# Fitting a helical minibinder to a phage head-tail adaptor

How does a helix grip a surface on which greasy side chains lie among charges and exposed backbone? It has to cover the nonpolar groups while leaving the polar ones either a hydrogen-bond partner or access to water. This is the problem posed by a patch of strands and loops on our target, a phage head-tail adaptor from Neisseriales.

The target sequence, which may be one domain of the protein: MIRITSGQLRHPVRLCLNRQLPGIDMATMPELVTEIPTRARIDAVGGSVYLGSVQVGEAVTHYLYIRTRKNITAEWEVVHGAVVYRVRRVAPLNDQPEFMRLDCEELRNG

The starting design, a minibinder of 71 residues: NRYFREMLELFQRLRELRRQGASSSEIFTLQYYFNRYAIYMGRYLRRNPDLREERRAYRRLRARFERFLQQ

Modelled complex:
Amino acid sequence: MIRITSGQLRHPVRLCLNRQLPGIDMATMPELVTEIPTRARIDAVGGSVYLGSVQVGEAVTHYLYIRTRKNITAEWEVVHGAVVYRVRRVAPLNDQPEFMRLDCEELRNG
Amino acid sequence: NRYFREMLELFQRLRELRRQGASSSEIFTLQYYFNRYAIYMGRYLRRNPDLREERRAYRRLRARFERFLQQ
Repeated sequence: MIRITSGQLRHPVRLCLNRQLPGIDMATMPELVTEIPTRARIDAVGGSVYLGSVQVGEAVTHYLYIRTRKNITAEWEVVHGAVVYRVRRVAPLNDQPEFMRLDCEELRNG
Repeated sequence: NRYFREMLELFQRLRELRRQGASSSEIFTLQYYFNRYAIYMGRYLRRNPDLREERRAYRRLRARFERFLQQ
């Protein structure tokens, strides 16, 4: 069972909401609607969590922990430098409601 | 490929904005779109493994971008 502290939220990230727009070549391009700077703890998930998530069709590669915020939902993104995470699921922490876990997929360049 | 052209243009604009002392929000907007085009270009290169020179240029540009972010 993980106990989260504010000092563990070490990585500066931006929480991003985008709007998908159709592109000229049939690819969708996001329009950045909002971005919220915050800090996060970023943990890679274990292999069994990853494999289970792939089997249900929503790959989860990382858990990101932030202070609890309203209006963060699936399909938001979290940007850490050159890395983009897509939020697949938002999970409250049962015994620490001041923090929340974002179950994310790293958007790989390949 | 137009994704790579967009990456080049965005990176040149990122460097210019930093020289001009632009806000972190202005820089992040271009960083966000660079990240997006880099994901799409990387996927294109994976589907086209024979494009070796293009993949090398892509990797070099990404390395320059990552160094830029660390400054």

Binder helix 2 lies across the target's strands, where the nonpolar Cys16, Leu32, Val79 and Val84 mix with the polar Arg14, Asn18, Glu35 and Glu77. Helix 3 reaches the target's loops around Ala82 and Asn109.

All structures and binding changes here come from computer prediction, with no laboratory measurement. Each round makes one or more replacements in the parent sequence, meaning the best design so far, and is judged against it.

## Helix 3 and the flanking loops

Round 1 makes the replacement Y58S, and the variant is predicted to bind much more weakly. Binder Tyr58, on helix 3, hydrogen-bonds to target Asn109, whereas the short serine finds no lasting partner. The binder shifts: helix 1 picks up target Ile24 and Met26, while helix 2 loses its hydrogen bonds to target Glu35 and Gly81. Both side chains carry a hydroxyl, so tyrosine's reach or bulk is probably what counts.

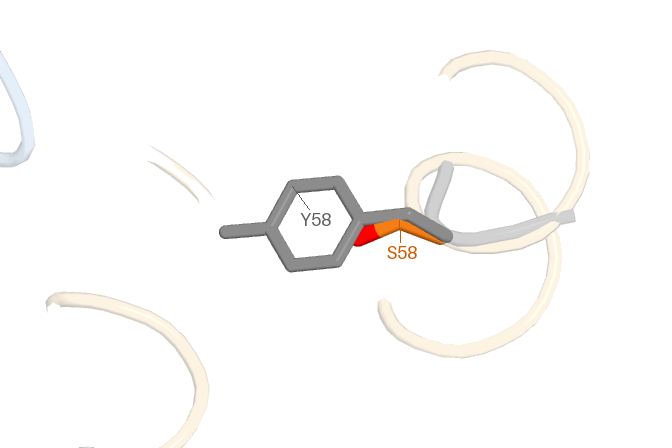
Y58S, with the old binder laid onto the new pose, the old side chain gray and the new one orange; target residues, blue in close-ups, are too distant to appear here. Each close-up shows one of several predicted models, with close polar atoms joined by dashes; only those that persist from model to model count as bonds in the text.

Round 2 combines Y37L with Y58T, a pair expected to hurt badly. In the parent sequence, binder Tyr37 rests against target Met29 and binder Tyr58 reaches target Asn109. The variant cannot be placed reliably on the target, so we have no new contacts to read and cannot divide the blame.

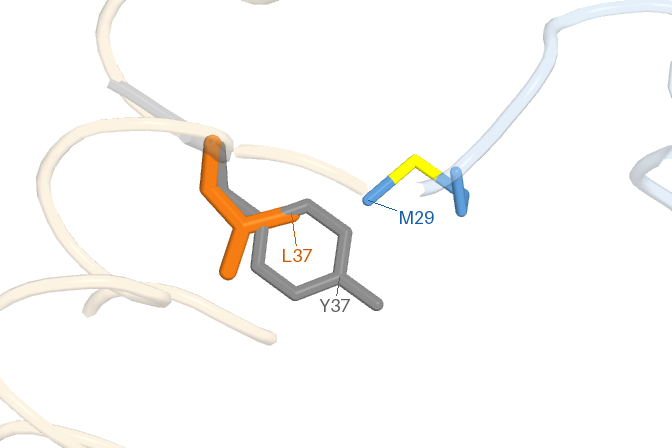
Y37L beside target Met29, with the variant laid onto the earlier design's pose.

## The middle of helix 2 and the start of helix 1

In round 3, Y3L and Y32L together are predicted to weaken binding greatly. Binder Tyr32 does two jobs: its ring covers target Cys16, Leu32 and Val79, and it hydrogen-bonds to target Asn18 and Glu77. Leucine keeps only the contact with target Leu32. On helix 1, binder position 3 goes from grazing target Ala27 to lying against target Ile24. The loss at position 32 looks the likelier cause, though it is not tested alone.

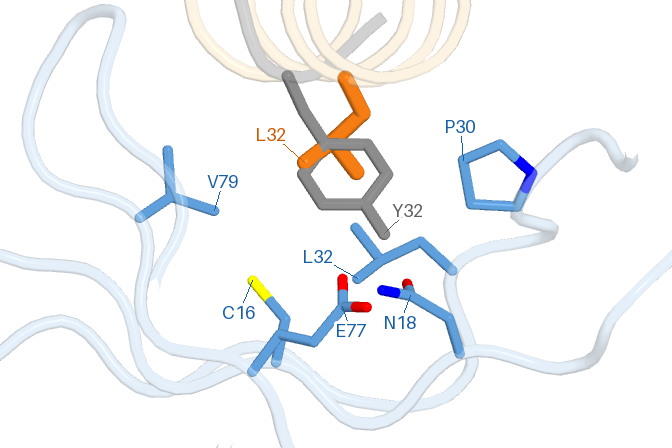
Y32L among target Cys16, Asn18, Leu32, Glu77 and Val79.

Round 4 tries R36K, which is expected to give a weaker binder. Binder Arg36 lies along target Met29 and Pro30 and forms a salt bridge with target Glu77, close to the like charge of target Arg86. Lysine keeps both charge interactions but turns to target Asn18, Leu21 and Val84. The binder moves, and its Tyr32 loses the hydrogen bond to target Asn18. Conserving a charge evidently need not conserve the geometry around it.

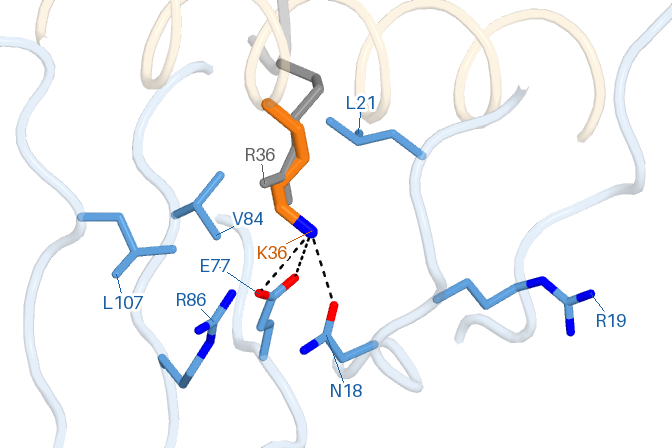
R36K with target Asn18, Leu21, Glu77, Val84 and Arg86.

Round 5 introduces Y32D and Y33K, and the pair is predicted to be very harmful. No dependable bound arrangement emerges. The change removes the ring of binder Tyr32, along with binder Tyr33 and its hydrogen bond to the backbone of target Leu32. Charged groups are costly to strip of water, so they plausibly make poor covers for this largely nonpolar patch.

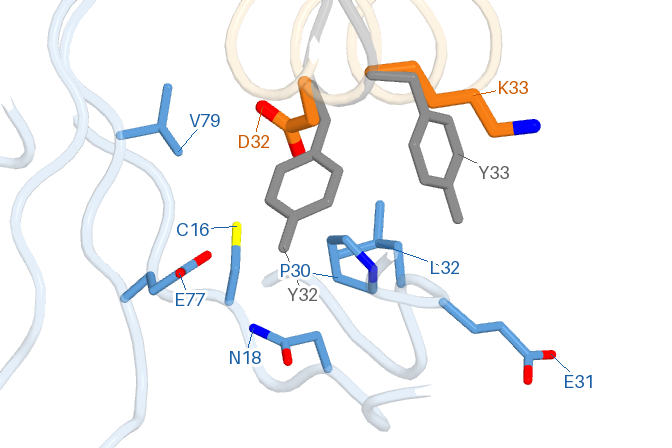
Y32D and Y33K laid onto the earlier design's pose, near target Cys16, Asn18, Leu32, Glu77 and Val79.

Round 6 makes R2F on helix 1, which is predicted to weaken binding. Neither arginine nor phenylalanine holds a steady contact with the target here, so the contacts do not explain the result.

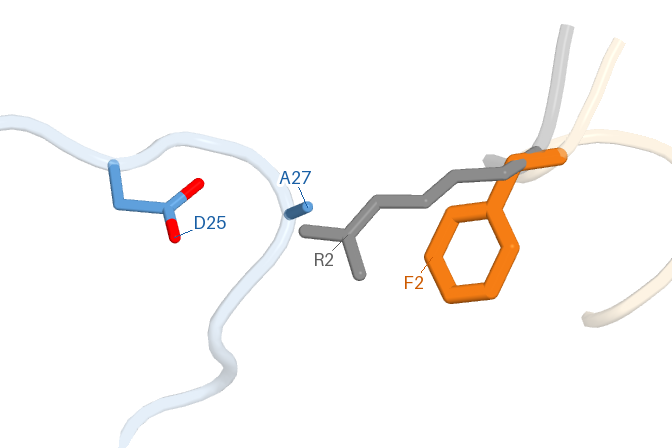
R2F near target Asp25 and Ala27.

Round 7 pairs R2F with Y33M, and this variant is predicted to bind more weakly. Binder position 2 again has no regular partner. Binder Met33 trades the tyrosine's backbone hydrogen bond for contact with target Met29, which binder Tyr40 no longer touches. Since R2F is unfavorable by itself, we cannot conclude that the methionine costs anything.

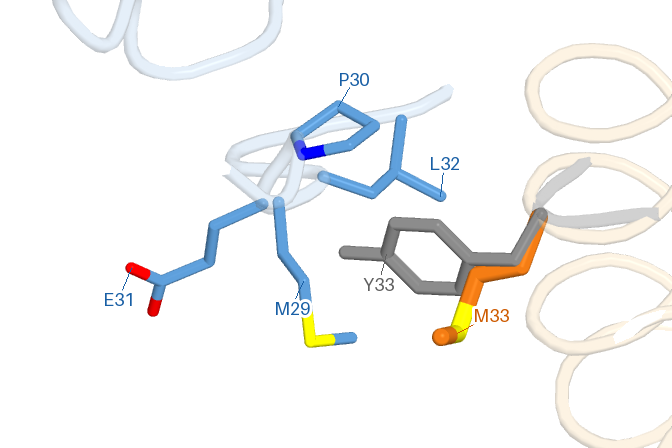
Y33M with target Met29, Pro30, Glu31 and Leu32.

## The patch at target Ala82 and Val84

Round 8 makes N35L, and the variant is predicted to bind more tightly. Binder Asn35, on helix 2, hydrogen-bonds to the backbone of target Gly81 while sitting against target Ala82 and Val84. Leucine keeps the nonpolar contacts and gives up the hydrogen bond. Binder Gln31 also lets go of target Gly81, and binder Glu66 comes against target Ala82. A reasonable inference is that a hydrocarbon suits these two side chains well enough to outweigh the lost polar contacts. N35L enters the parent sequence.

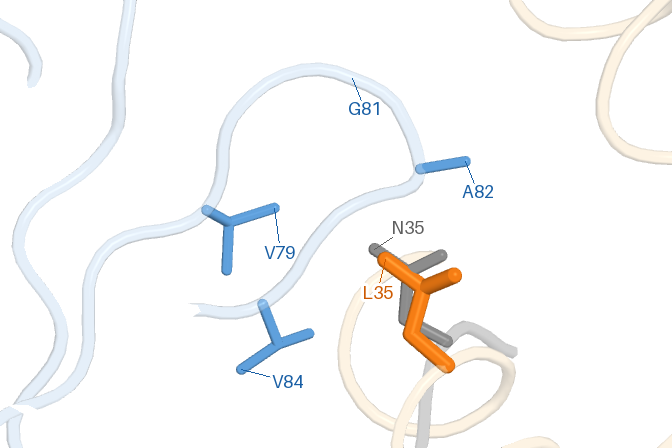
N35L with target Val79, Gly81, Ala82 and Val84.

Round 9 changes the same position with L35Y, which is expected to hurt a great deal. Tyrosine touches target Gly81 and Ala82 but leaves target Val84. The binder shifts, and its helix 3 residues Glu66 and Leu69 come away from target Ala82. The ring is probably too large for a space that accommodates leucine.

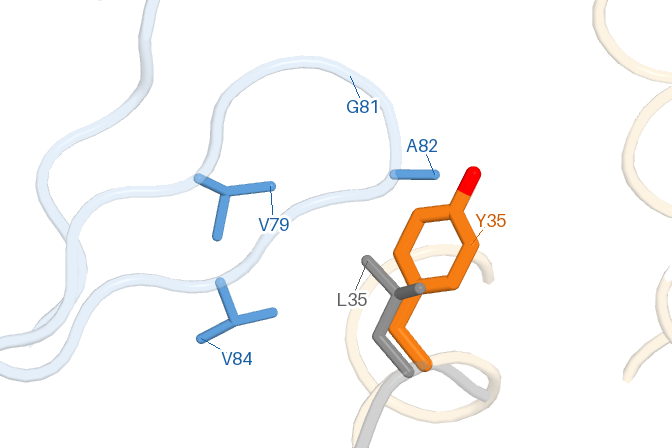
L35Y with target Val79, Gly81, Ala82 and Val84.

## The strands around target Arg14 and Cys16

Round 10 tests F28T, and the result is expected to be a much weaker binder. Binder Phe28, early in helix 2, spreads over target Arg14, Cys16, Glu35 and Val79. Threonine still touches target Arg14 and hydrogen-bonds to target Glu35, but it no longer reaches the cysteine or the valine. The binder repositions, and its Ser25 loses a hydrogen bond to target Glu35. The new polar contact seems poor compensation for a broad aromatic face.

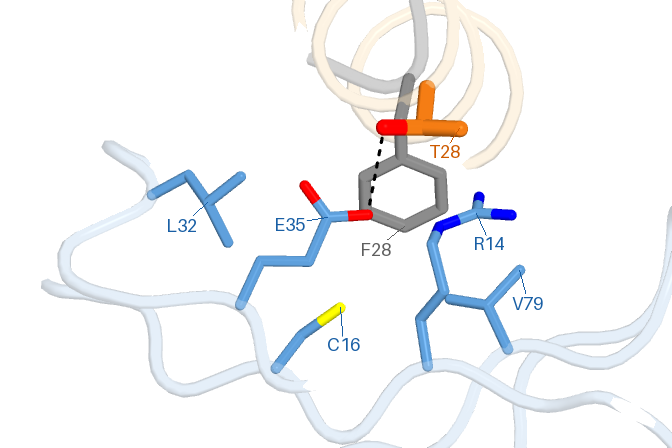
F28T with target Arg14, Cys16, Leu32, Glu35 and Val79.

In round 11, the combination of F28I and R43K is predicted to be harmful. Binder Ile28 meets target Arg14 and Glu35 but, like threonine, misses target Cys16 and Val79. Binder Arg43 only skims the target's C-terminal residues, and lysine makes no persistent contact there. The effects are not separated, but both rounds at position 28 suggest that a short, branched side chain cannot span this surface.

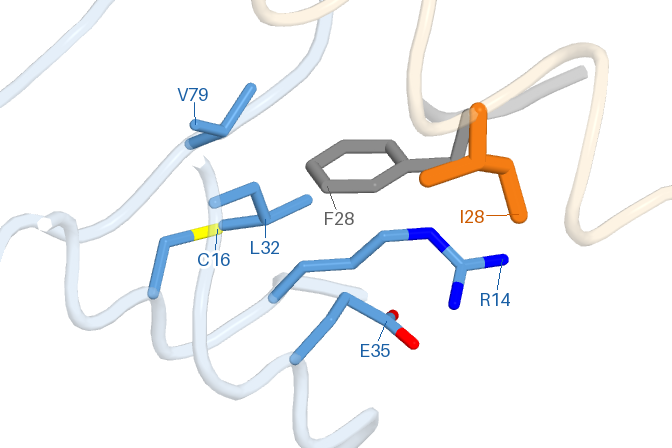
F28I with target Arg14, Cys16, Leu32, Glu35 and Val79.

## Around target Glu77 and Leu32

Round 12 brings T29K together with R36Q, and the pair is predicted to strengthen binding. Binder position 29 only brushes target Leu32, before and after. At binder position 36, glutamine replaces the salt bridge to target Glu77 with a hydrogen bond and lies against target Met29. The binder settles differently, with its Ile39 against target Asn109 and its Tyr58 against target Asn109 and Gly110.

A neutral amide may suit this spot because it can partner target Glu77 without bringing a positive charge near target Arg86. Neither replacement is tested alone, however, so the credit belongs to the pair. Both join N35L in the parent sequence.

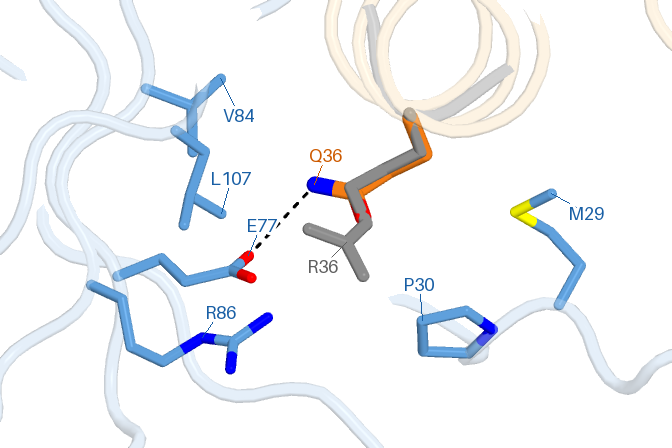
R36Q with target Met29, Pro30, Glu77 and Arg86.

Round 13 removes a hydroxyl with Y33F, which is expected to hurt. Binder Phe33 still touches target Leu32 and adds target Pro30, but cannot make the tyrosine's hydrogen bond to the target backbone. Binder Gln36 also loses contact with target Met29. It is tempting to blame the missing hydrogen bond, but several contacts change at once, and they do not settle the cause.

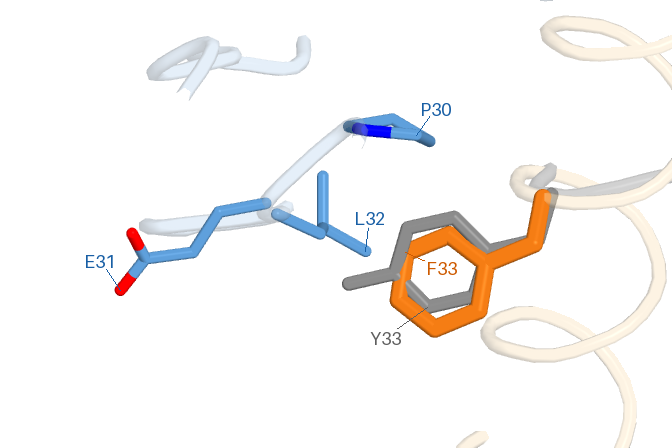
Y33F with target Pro30, Glu31 and Leu32.

## The edges of the interface

Round 14 places S24E at the start of helix 2, and predicted binding is essentially unchanged. Serine and glutamate alike make only glancing contact with target Arg14, which suggests a peripheral position with room for either.

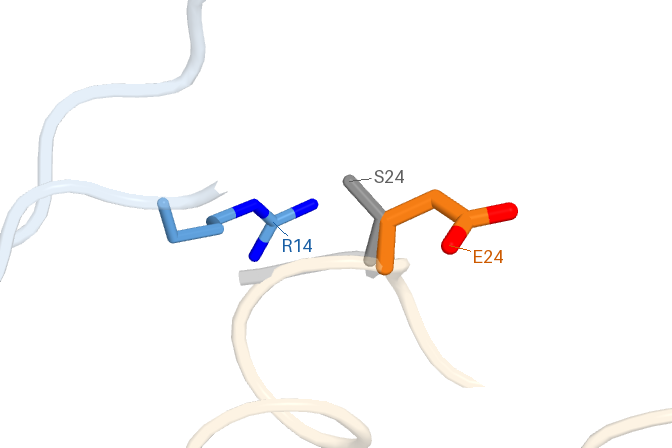
S24E beside target Arg14.

Round 15 combines R2F and R62F, giving a design predicted to bind far more weakly. In the current parent sequence, binder Arg2 touches target Ala27, and binder Arg62 on helix 3 hydrogen-bonds to both the backbone and the side chain of target Asn109. A phenylalanine side chain can form no such bonds, and the variant has no trustworthy placement on the target. Losing Arg62 may well contribute, but R2F has already proved unfavorable alone in the predictions.

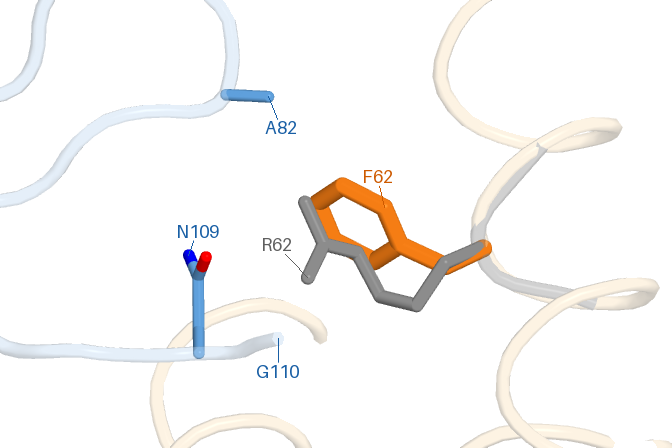
R62F laid onto the earlier design's pose, with target Ala82, Asn109 and Gly110.

## The loop at target Met29 and Pro30

Round 16 tests Y33M alone, and it is predicted to be harmless, with no clear gain. Binder Met33 gives up the hydrogen bond and packing with target Leu32 and only lightly touches target Met29 and Pro30. Binder Gln36 moves from target Met29 to Pro30. The tyrosine's hydrogen bond thus appears dispensable, and its loss cannot by itself explain Y33F. The parent sequence keeps Tyr33.

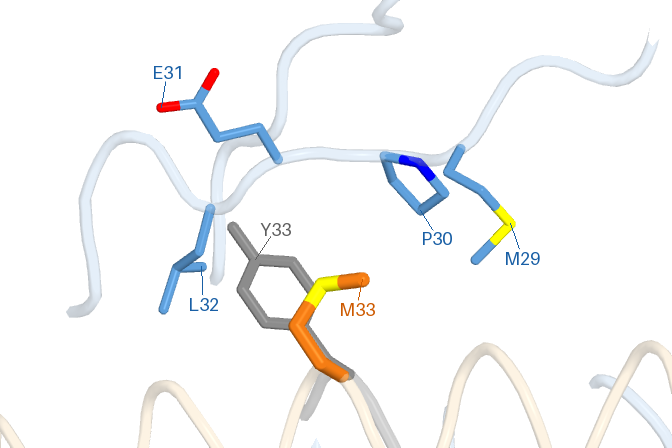
Y33M with target Met29, Pro30, Glu31 and Leu32.

In round 17, Q36M is predicted to weaken binding. Methionine rests on target Pro30 instead of Met29 and offers no hydrogen bond to target Glu77. Helix 3 also loses contacts, as binder Tyr58 stops packing against the target's C-terminus and binder Arg62 loses its bond to the backbone of target Asn109. Both side chains are neutral and similar in length, so glutamine's polar tip is probably what distinguishes them.

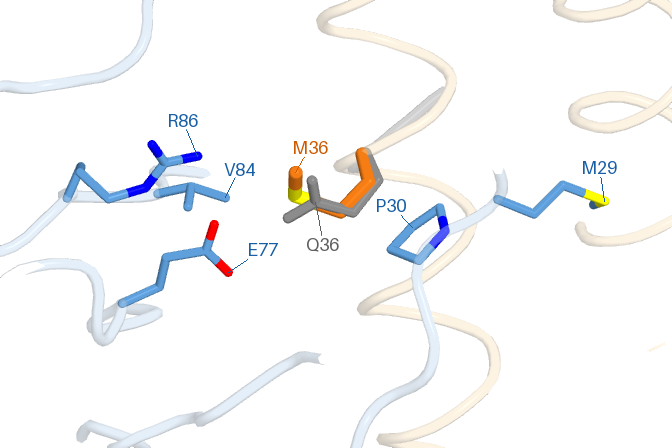
Q36M with target Met29, Pro30, Glu77 and Arg86.

## Helix 1 and the first half of helix 2

Round 18 makes E9V and S24E, and the variant is expected to bind about as well as the parent sequence. Binder position 9, on helix 1, has no stable contact with the target in either form. Binder Glu24 now forms a salt bridge with target Arg14, which the serine hardly reaches. Ion pairs at an interface's edge often yield little because water competes for both partners, and that may apply here. Neither replacement is kept.

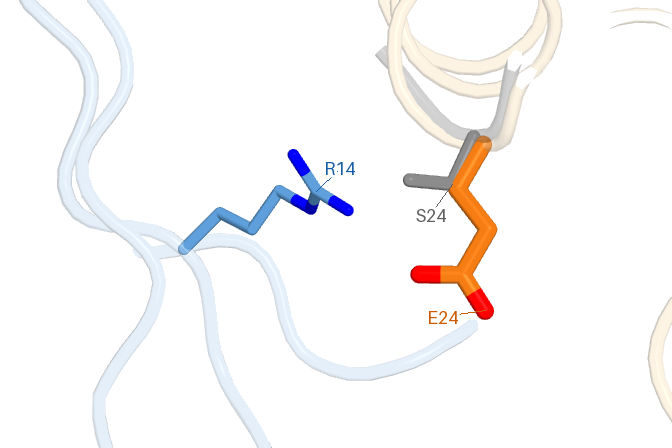
S24E with target Arg14.

Round 19 pairs R2Y with L35Q, and the result is expected to be a weaker binder. Binder Tyr2 loses the arginine's contact with target Ala27. Binder Gln35 stays against target Ala82 and Val84 and adds hydrogen bonds to the backbone of target Gly81 and Ala82, while binder Gln36 and Tyr37 leave target Met29. The outcome fits a preference for leucine over an amide at position 35, although the change at position 2 could also account for it.

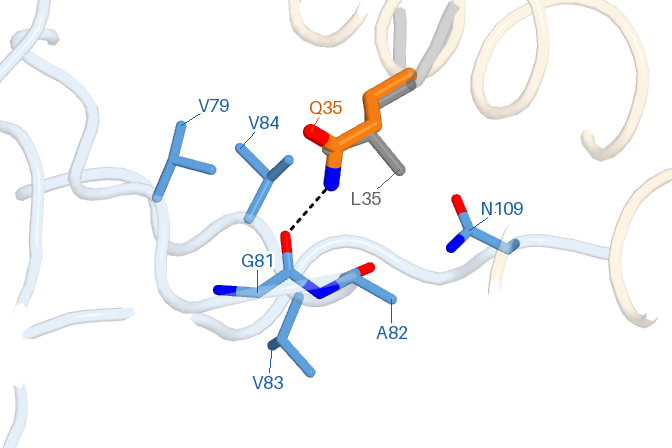
L35Q with target Val79, Gly81, Ala82 and Val84.

## The whole interface

The best design overall is the parent sequence established in round 12, carrying T29K, N35L and R36Q. It is predicted to bind more tightly than the starting design, and its interface is modelled with confidence.

Its sequence: NRYFREMLELFQRLRELRRQGASSSEIFKLQYYFLQYAIYMGRYLRRNPDLREERRAYRRLRARFERFLQQ

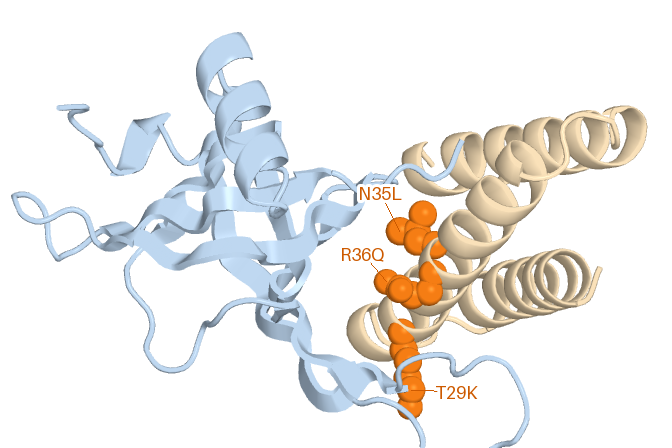
The final complex, with the target pale blue, the binder pale orange and the side chains that differ from the start as orange spheres.

What does this target want from a binder? The predictions favor an interface carried by helix 2, with aromatic side chains over the strands. Binder Phe28 reaches target Cys16 and Val79, and binder Tyr32 covers the same patch while hydrogen-bonding to target Asn18 and Glu77. At binder position 35, they favor a medium-sized aliphatic side chain, leucine, against target Ala82 and Val84. At position 36, they favor a neutral hydrogen-bond donor for target Glu77, bearing in mind that glutamine's advantage over arginine is seen only alongside T29K.

On helix 3, the predictions favor keeping long side chains that hydrogen-bond to target Asn109, namely binder Tyr58 and, less certainly, Arg62. They also favor arginine over an aromatic residue at binder position 2, for reasons the contacts leave unclear. Binder position 24 tolerates glutamate, and position 33 accepts methionine but fares worse with phenylalanine.

The changes to avoid, by these predictions, are shrinking the aromatics at binder positions 28, 32 and 58, putting a bulky ring at 35, and using lysine or methionine at 36. An added hydrogen bond or salt bridge is not enough reason to expect tighter binding, because the side chain that makes it must also fit the surface around it.